# Substitutions in a minibinder against epoxide hydrolase EphG

The target was epoxide hydrolase EphG from Mycobacteriales.

Target sequence: MTDEAPETLVPTTDNASLVEKFLFALADEDFDTVESLAAPELVWQNVGLPSIRGRARIMALLRRGEGKVGFAVKFHRIAGEGNTVLTERTDAIIIGPLRLQFWVCGAFELRDGQITLWRDYFDLLDCLVKAPLRAIAGIAIPSLRPRF

Starting minibinder sequence: GDEVFELLFRLDHKSLVFFFRELKDFIKDFFPFFRDILEDDEEDRRAFRQFLDQYISFLKALLRAAIDRTEDDEKARRELERILEELEEIQREL

Computed backbone of the complex, before any changes:
Amino acid sequence: MTDEAPETLVPTTDNASLVEKFLFALADEDFDTVESLAAPELVWQNVGLPSIRGRARIMALLRRGEGKVGFAVKFHRIAGEGNTVLTERTDAIIIGPLRLQFWVCGAFELRDGQITLWRDYFDLLDCLVKAPLRAIAGIAIPSLRPRF
Amino acid sequence: GDEVFELLFRLDHKSLVFFFRELKDFIKDFFPFFRDILEDDEEDRRAFRQFLDQYISFLKALLRAAIDRTEDDEKARRELERILEELEEIQREL
Repeated sequence: MTDEAPETLVPTTDNASLVEKFLFALADEDFDTVESLAAPELVWQNVGLPSIRGRARIMALLRRGEGKVGFAVKFHRIAGEGNTVLTERTDAIIIGPLRLQFWVCGAFELRDGQITLWRDYFDLLDCLVKAPLRAIAGIAIPSLRPRF
Repeated sequence: GDEVFELLFRLDHKSLVFFFRELKDFIKDFFPFFRDILEDDEEDRRAFRQFLDQYISFLKALLRAAIDRTEDDEKARRELERILEELEEIQREL
């Protein structure tokens, strides 16, 4: 029986880098890395909608989208203090020819190098109505195509 | 605001039909999945149903405006009316 005291986890030197790695891994559909950076009790909160709780549930949702729902992210600002990371981003959800692009501010909490809270703030009208309109307009009128 | 109507009425009639069909399909195919993976908290499920009801109501209002502006294109109008009927059915089943 191995009876070691709990290791004192050395915080990663930069929680902001872990959040970047998490979202870029998601964009690469590297779900093993995404899962490794998620705490078992992860909460995914899209403000205005009910939270999705639990790493297993969240990973099941993300893996279901593999090859069908793409993700891309551009960070404009990112700042970490203590266990909190704040981001300003443009996200894109990609479904076939449609690029659904919208502004996002995120608040992440971490513990021992794993994300416990993934909270995104975005305008629901922008995300659920305007972004689809821009995506469709970009197919019909190429100069309007969303891009980073 | 003005951006929604501006974009909506810059689209040709085929693109309008495509836009509303895609949103209806998204609601039909993905929102039940999201509902099923939410917490076993009755309050969260009720909040999600309320959100979806409001979203569908908003889309129906936009869709009715689109139908009015396609009166001279019977094919597009019929397609939009079918989509409206499908959204109404989805909304009734919430």

All structures and effects on binding described here were predicted computationally, and none was measured in the laboratory.

## Trial 1: L23F+L38Y+A47I

In the starting binder, L23 in helix 2 rested against target P132, the loop residue L38 lay against target P50, and A47 in helix 3 only grazed P50. With L23F+L38Y+A47I, predicted binding was essentially unchanged, and the starting design remained the parent sequence.

F23 still met target P132, I47 settled against P50, and Y38 contacted P50 and I52 while hydrogen bonding to the P50 backbone. Contacts also shifted along binder helix 1, where E3 lost its salt bridge to target R134. Gains and losses may have offset one another.

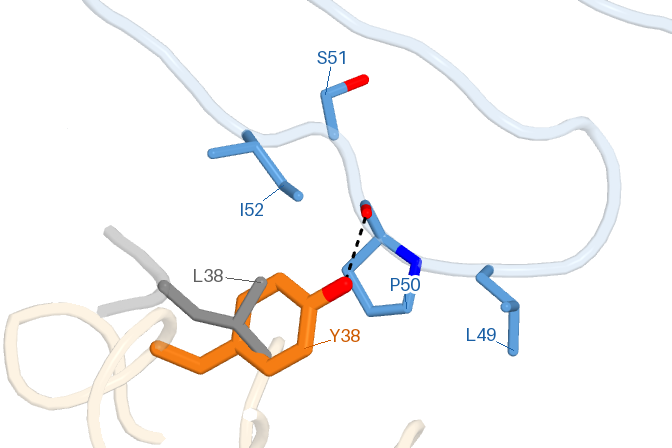
Binder substitution L38Y, with the old side chain in gray, the new one in orange, and target L49, P50, S51 and I52 in blue. In every panel, a dashed line is a polar contact in that particular model; the discussion ignores those that don't recur across predictions.

## Trial 2: Y55A

Y55, in binder helix 3, lay against target L128 and hydrogen bonded to its backbone. Predicted affinity was lower with Y55A, which was not kept.

The variant could not be placed reliably on the target. Alanine has neither the ring nor the hydroxyl of tyrosine, so it probably gave up both the nonpolar contact and the hydrogen bond.

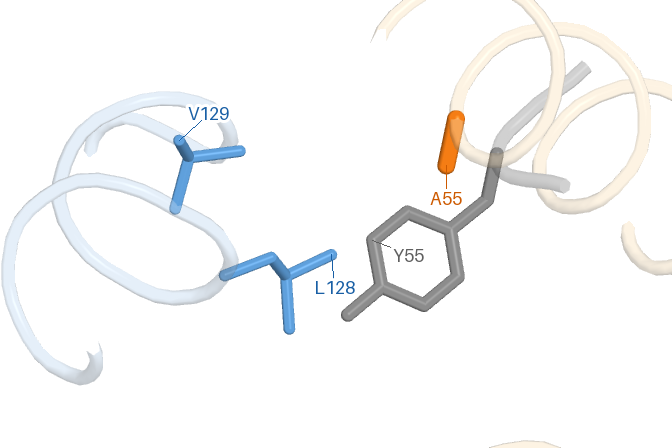
Binder substitution Y55A beside target L128 and V129.

## Trial 3: D44N

D44, also in binder helix 3, touched target P50 and formed a salt bridge with target R53. D44N was predicted to diminish binding, and the parent sequence was retained.

N44 kept the P50 contact and hydrogen bonded to the backbone of target S51, while binder V4 and L8 gained contact with target L133. The salt bridge, however, was gone. Because asparagine is close to aspartate in size, the result suggested that the charge was worth more than the new hydrogen bond.

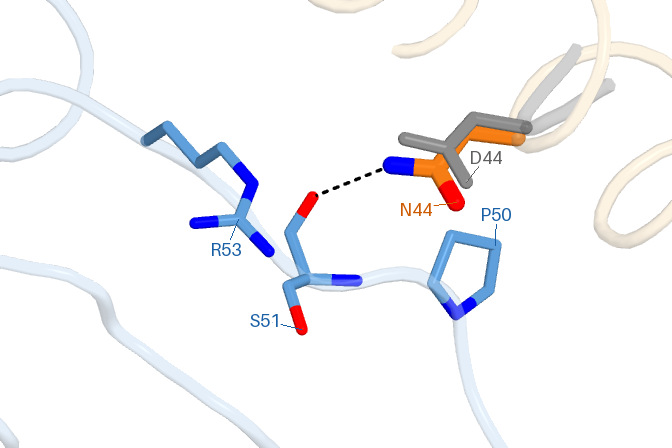
Binder substitution D44N with target P50, S51 and R53.

## Trial 4: F19E

F19, in binder helix 2, sat against P132, L133 and I136 on a target helix. The predicted effect of F19E was strongly negative, and it was discarded.

No dependable binding arrangement emerged. A likely explanation was that glutamate removed a broad hydrophobic surface and brought a charge to a nonpolar patch, where little could compensate for stripping away its water.

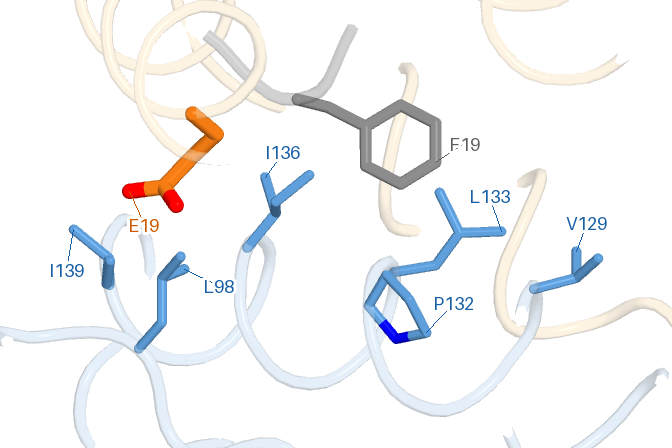
Binder substitution F19E among target residues including V129, P132, L133 and I136.

## Trial 5: F19Y

F19Y added a hydroxyl to the same binder ring, which faced target P132, L133 and I136. Predicted binding was improved, and this variant became the parent sequence.

Y19 preserved those contacts and added a hydrogen bond to the backbone of target V129. Unlike glutamate, tyrosine apparently supplied a polar group without sacrificing the ring that covered the hydrophobic patch.

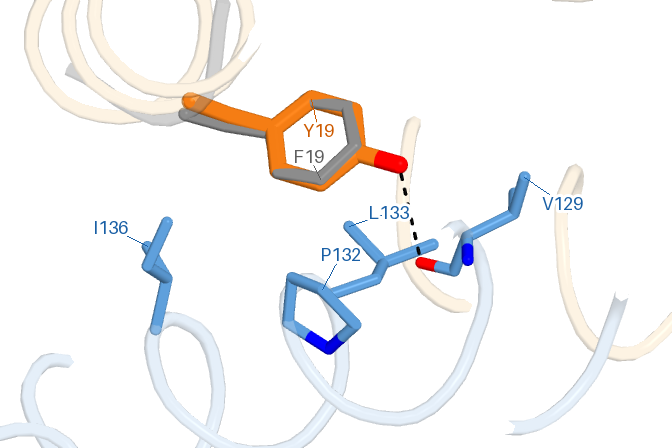
Binder substitution F19Y with target V129, P132, L133 and I136.

## Trial 6: L11N

In the new parent sequence, L11, in the loop after binder helix 1, contacted target L133, I136 and A137. L11N was predicted to be very harmful and was not carried forward.

The position of the variant on the target was uncertain. Asparagine resembles leucine in outline, but its amide needs hydrogen bonding partners, which these nonpolar target side chains cannot provide. That mismatch probably accounted for the loss.

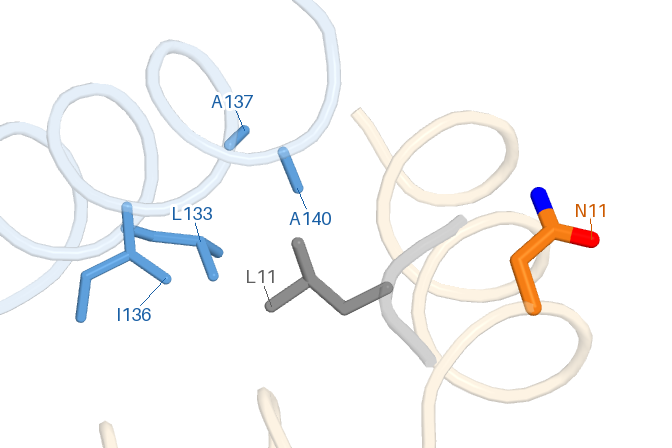
Binder substitution L11N, overlaid on the pose of the parent sequence, with target L133, I136, A137 and A140.

## Trial 7: F18W+Y19E+F34R

These substitutions all lay in binder helix 2. F18 touched target I136, F34 touched target I52, and Y19 covered target P132, L133 and I136 while bonding to the V129 backbone. Predicted affinity was much lower for F18W+Y19E+F34R, so the parent sequence stood.

The modelled complex was too uncertain to assign contacts. Glutamate at position 19 had been very unfavorable alone and may have sufficed here, although the bulkier W18 and charged R34 could also have contributed.

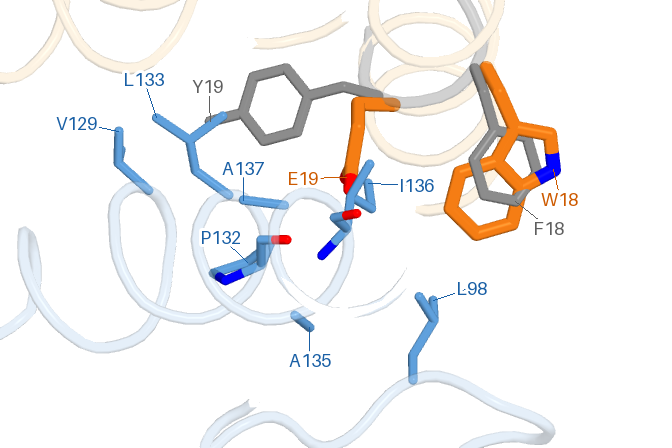
Binder substitutions Y19E and F18W, overlaid on the pose of the parent sequence, near target residues including V129, P132, L133 and I136.

## Trial 8: F51M+Q54G+L63A

In binder helix 3, F51 contacted target L49, L124 and L128, whereas Q54 and L63 had no consistent contact with the target. F51M+Q54G+L63A was predicted to boost binding, and all three joined F19Y in the parent sequence.

M51 touched only target L49, and G54 and A63 formed no lasting contacts. Binder F33, F34 and I37 also ceased to lie against target R64, I52 and R57, respectively. The contacts therefore did not explain the gain, and no single substitution could be credited.

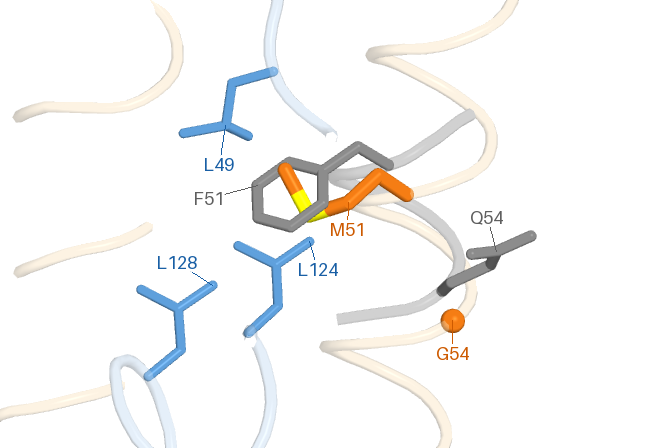
Binder substitutions F51M and Q54G with target L49, L124 and L128.

## Trial 9: F33Y+L38I+F48I

F33 in binder helix 2 leaned on target L61, while binder L38 in the loop and F48 in helix 3 both met target P50. With F33Y+L38I+F48I, predicted binding was greatly reduced, and the set was dropped.

No trustworthy placement was obtained. Isoleucine branches close to the backbone and may have fitted poorly around P50, or the new hydroxyl may have been unfavorable beside L61. The trial did not separate these possibilities.

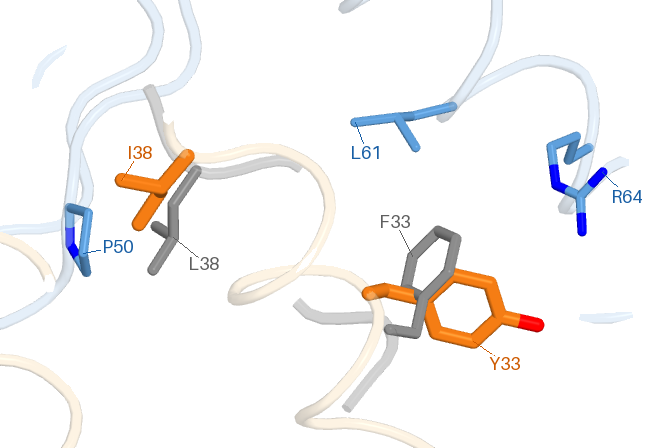
Binder substitutions F33Y and L38I, overlaid on the pose of the parent sequence, with target P50, L61 and R64.

## Trial 10: E3R

E3, in binder helix 1, formed a salt bridge with target R134, and E3R reversed its charge. Predicted affinity was higher, and the substitution entered the parent sequence.

R3 itself had no persistent target partner, but binder V4 gained contact with target R134, and binder F5 with target V129 and K130. Releasing the salt bridge may have let helix 1 settle so that its hydrophobic residues engaged more fully, making the benefit indirect.

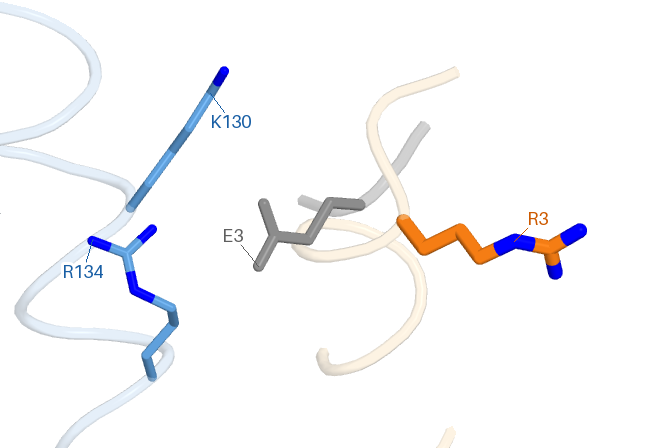
Binder substitution E3R near target K130 and R134.

## Trial 11: S15L+P32D+I37V

Within binder helix 2, S15 skimmed target I136 and A140, P32 had no regular target contact, and I37 touched target I52 and made a backbone hydrogen bond to target R57. S15L+P32D+I37V had a strongly negative predicted effect and was not adopted.

The binding geometry was left unresolved. Leucine might have crowded the target at position 15, and the shorter valine might have fallen short of I52. Replacing proline could also have altered the local backbone.

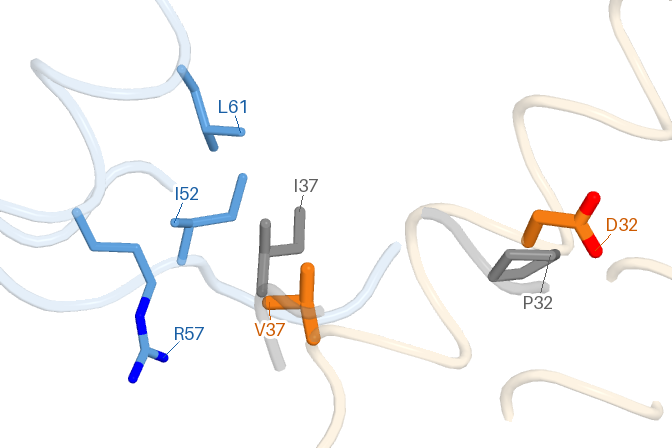
Binder substitutions I37V and P32D, overlaid on the pose of the parent sequence, with target I52, R57 and L61.

## Trial 12: L59A

L59, in binder helix 3, made only marginal contact with target V129. L59A was predicted to diminish binding sharply, and leucine was retained.

The variant had no well-defined position on the target. So slight a contact did not explain so large a loss. L59 may instead have supported the binder's own helical packing, holding nearby Y55 and F58 in place.

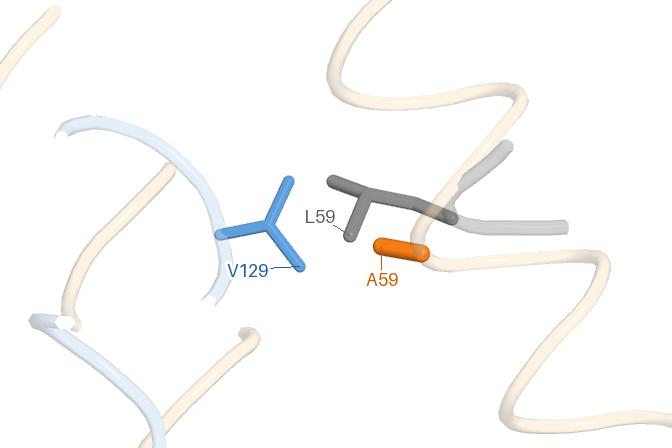
Binder substitution L59A beside target V129.

## Trial 13: F5L+Y19F+L59E

Binder F5, in helix 1, rested on target V129 and K130. Binder Y19 bonded to the V129 backbone and covered target P132, L133 and I136, and binder L59 brushed V129. F5L+Y19F+L59E was predicted to be highly harmful, leaving the parent sequence as it was.

New contacts could not be read with confidence. Y19F removed the hydroxyl gained in trial 5, F5L removed a ring, and L59E put a charge where alanine had already been unfavorable. The result was consistent with a need for hydrophobic bulk at position 59, but did not isolate it.

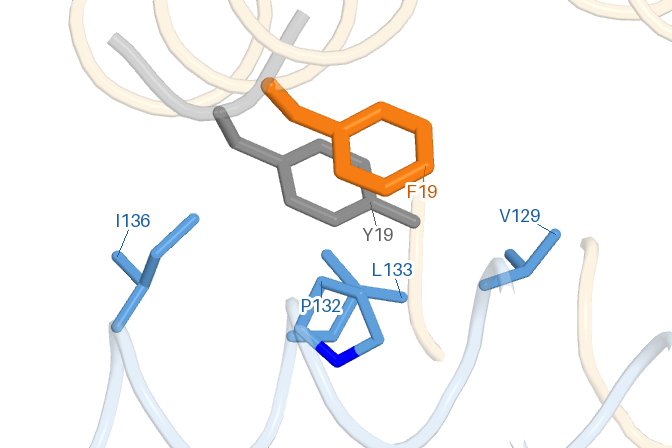
Binder substitution Y19F with target V129, P132, L133 and I136.

## Trial 14: S15L

S15L alone enlarged the binder serine that lightly touched target I136 and A140. Predicted binding was severely reduced, and serine was kept.

The prediction gave no reliable complex. Although these target residues are hydrophobic, there was probably too little room for leucine, or the serine hydroxyl helped stabilize the binder locally. S15L could thus have accounted for trial 11, without showing that P32D or I37V was harmless.

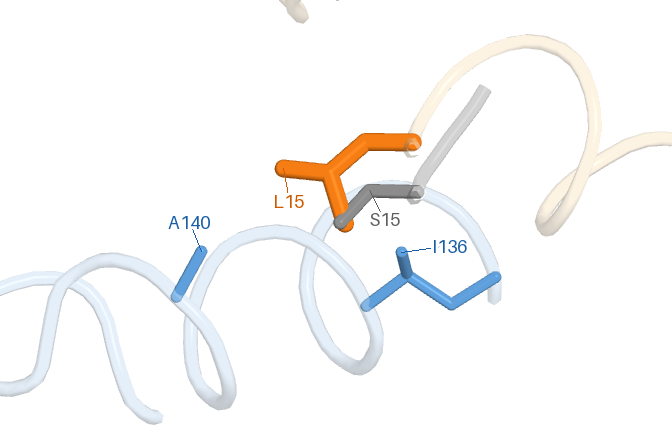
Binder substitution S15L next to target I136 and A140.

## Trial 15: F34Y

At this stage F34, in binder helix 2, lay against target P50. F34Y was predicted to be harmless but offered no clear advantage, and it was not carried forward.

Y34 contacted target L49, P50 and I52 and hydrogen bonded to the P50 backbone. Binder D44 also gained contact with P50, and binder F48 with L49. As in trial 1, a new bond to this target loop came without a net gain, perhaps because it merely replaced bonds to water.

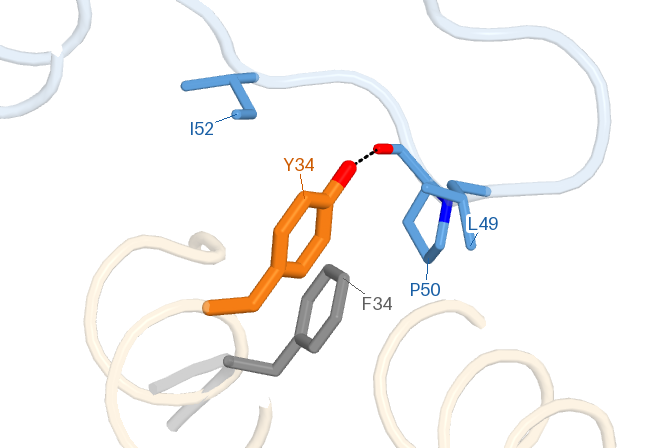
Binder substitution F34Y with target L49, P50 and I52.

## Trial 16: F58Y

F58, in binder helix 3, sat against target L125 and V129. Predicted affinity was lower with F58Y, so phenylalanine remained.

Y58 touched the same residues but made no hydrogen bond to the target. In binder helix 1, L7 gained contact with target R134, while V4 lost target L133 and R134, and F5 lost target V129. An unpaired hydroxyl in nonpolar surroundings may have been costly and disturbed the neighboring packing.

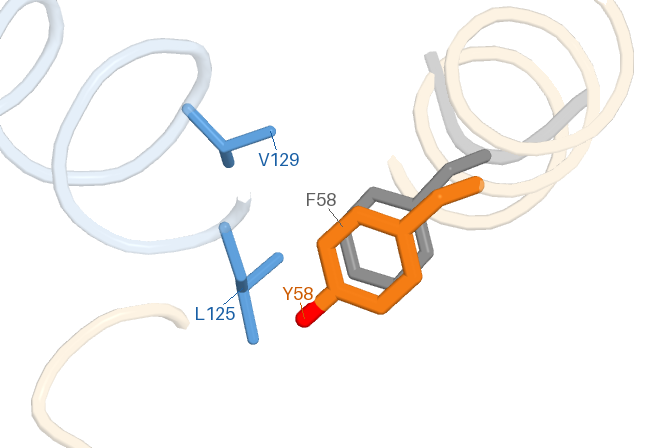
Binder substitution F58Y beside target L125 and V129.

## The final design: E3R+F19Y+F51M+Q54G+L63A

The best design was the parent sequence established in trial 10, which also carried the substitutions from trials 5 and 8. Its predicted affinity was much higher than that of the starting design, and its interface was modelled with confidence.

Final sequence: GDRVFELLFRLDHKSLVFYFRELKDFIKDFFPFFRDILEDDEEDRRAFRQMLDGYISFLKALARAAIDRTEDDEKARRELERILEELEEIQREL

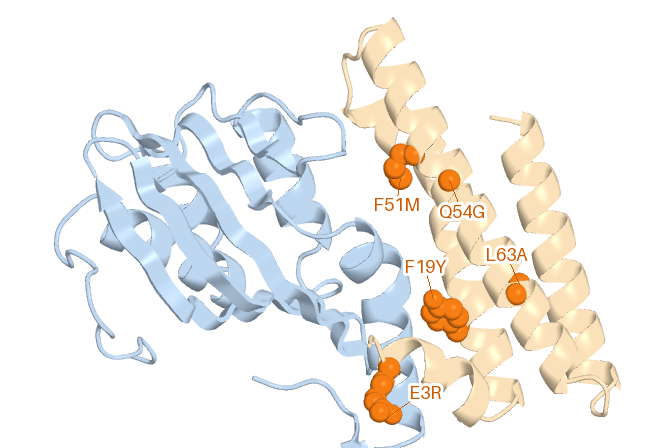
The whole final complex, with the target in pale blue, the binder in pale orange, and side chains that differ from the start as orange spheres.

## What the predictions favored against EphG

The predictions favored hydrophobic coverage of the target's helical surface from L125 to A137. Binder position 19 did best as tyrosine, with its ring on target P132, L133 and I136 and a hydrogen bond to the V129 backbone. Binder Y55 engaged target L128 in a similar way. Leucine was preferred at binder position 11 and phenylalanine at 58, while binder V4, F5, L7, L8, F18 and L23 completed this nonpolar face.

Around the target loop from L49 to I52 and nearby L61, the modelled interface used binder F33, F34, I37, L38, F48 and M51. Salt bridges joined binder D2 to target K130 and binder E39 to target R57. Charge preferences depended on position: aspartate was favored over asparagine at binder position 44, but arginine over glutamate at position 3.

The predictions argued against placing glutamate at binder position 19, asparagine at 11, alanine at 55 or 59, or a bulky leucine at 15. Extra contacts around target P50 brought no evident benefit. Among the phenylalanine-to-tyrosine substitutions, predicted binding improved only at position 19, where the ring kept its hydrophobic contacts and the hydroxyl found a backbone partner on the target helix.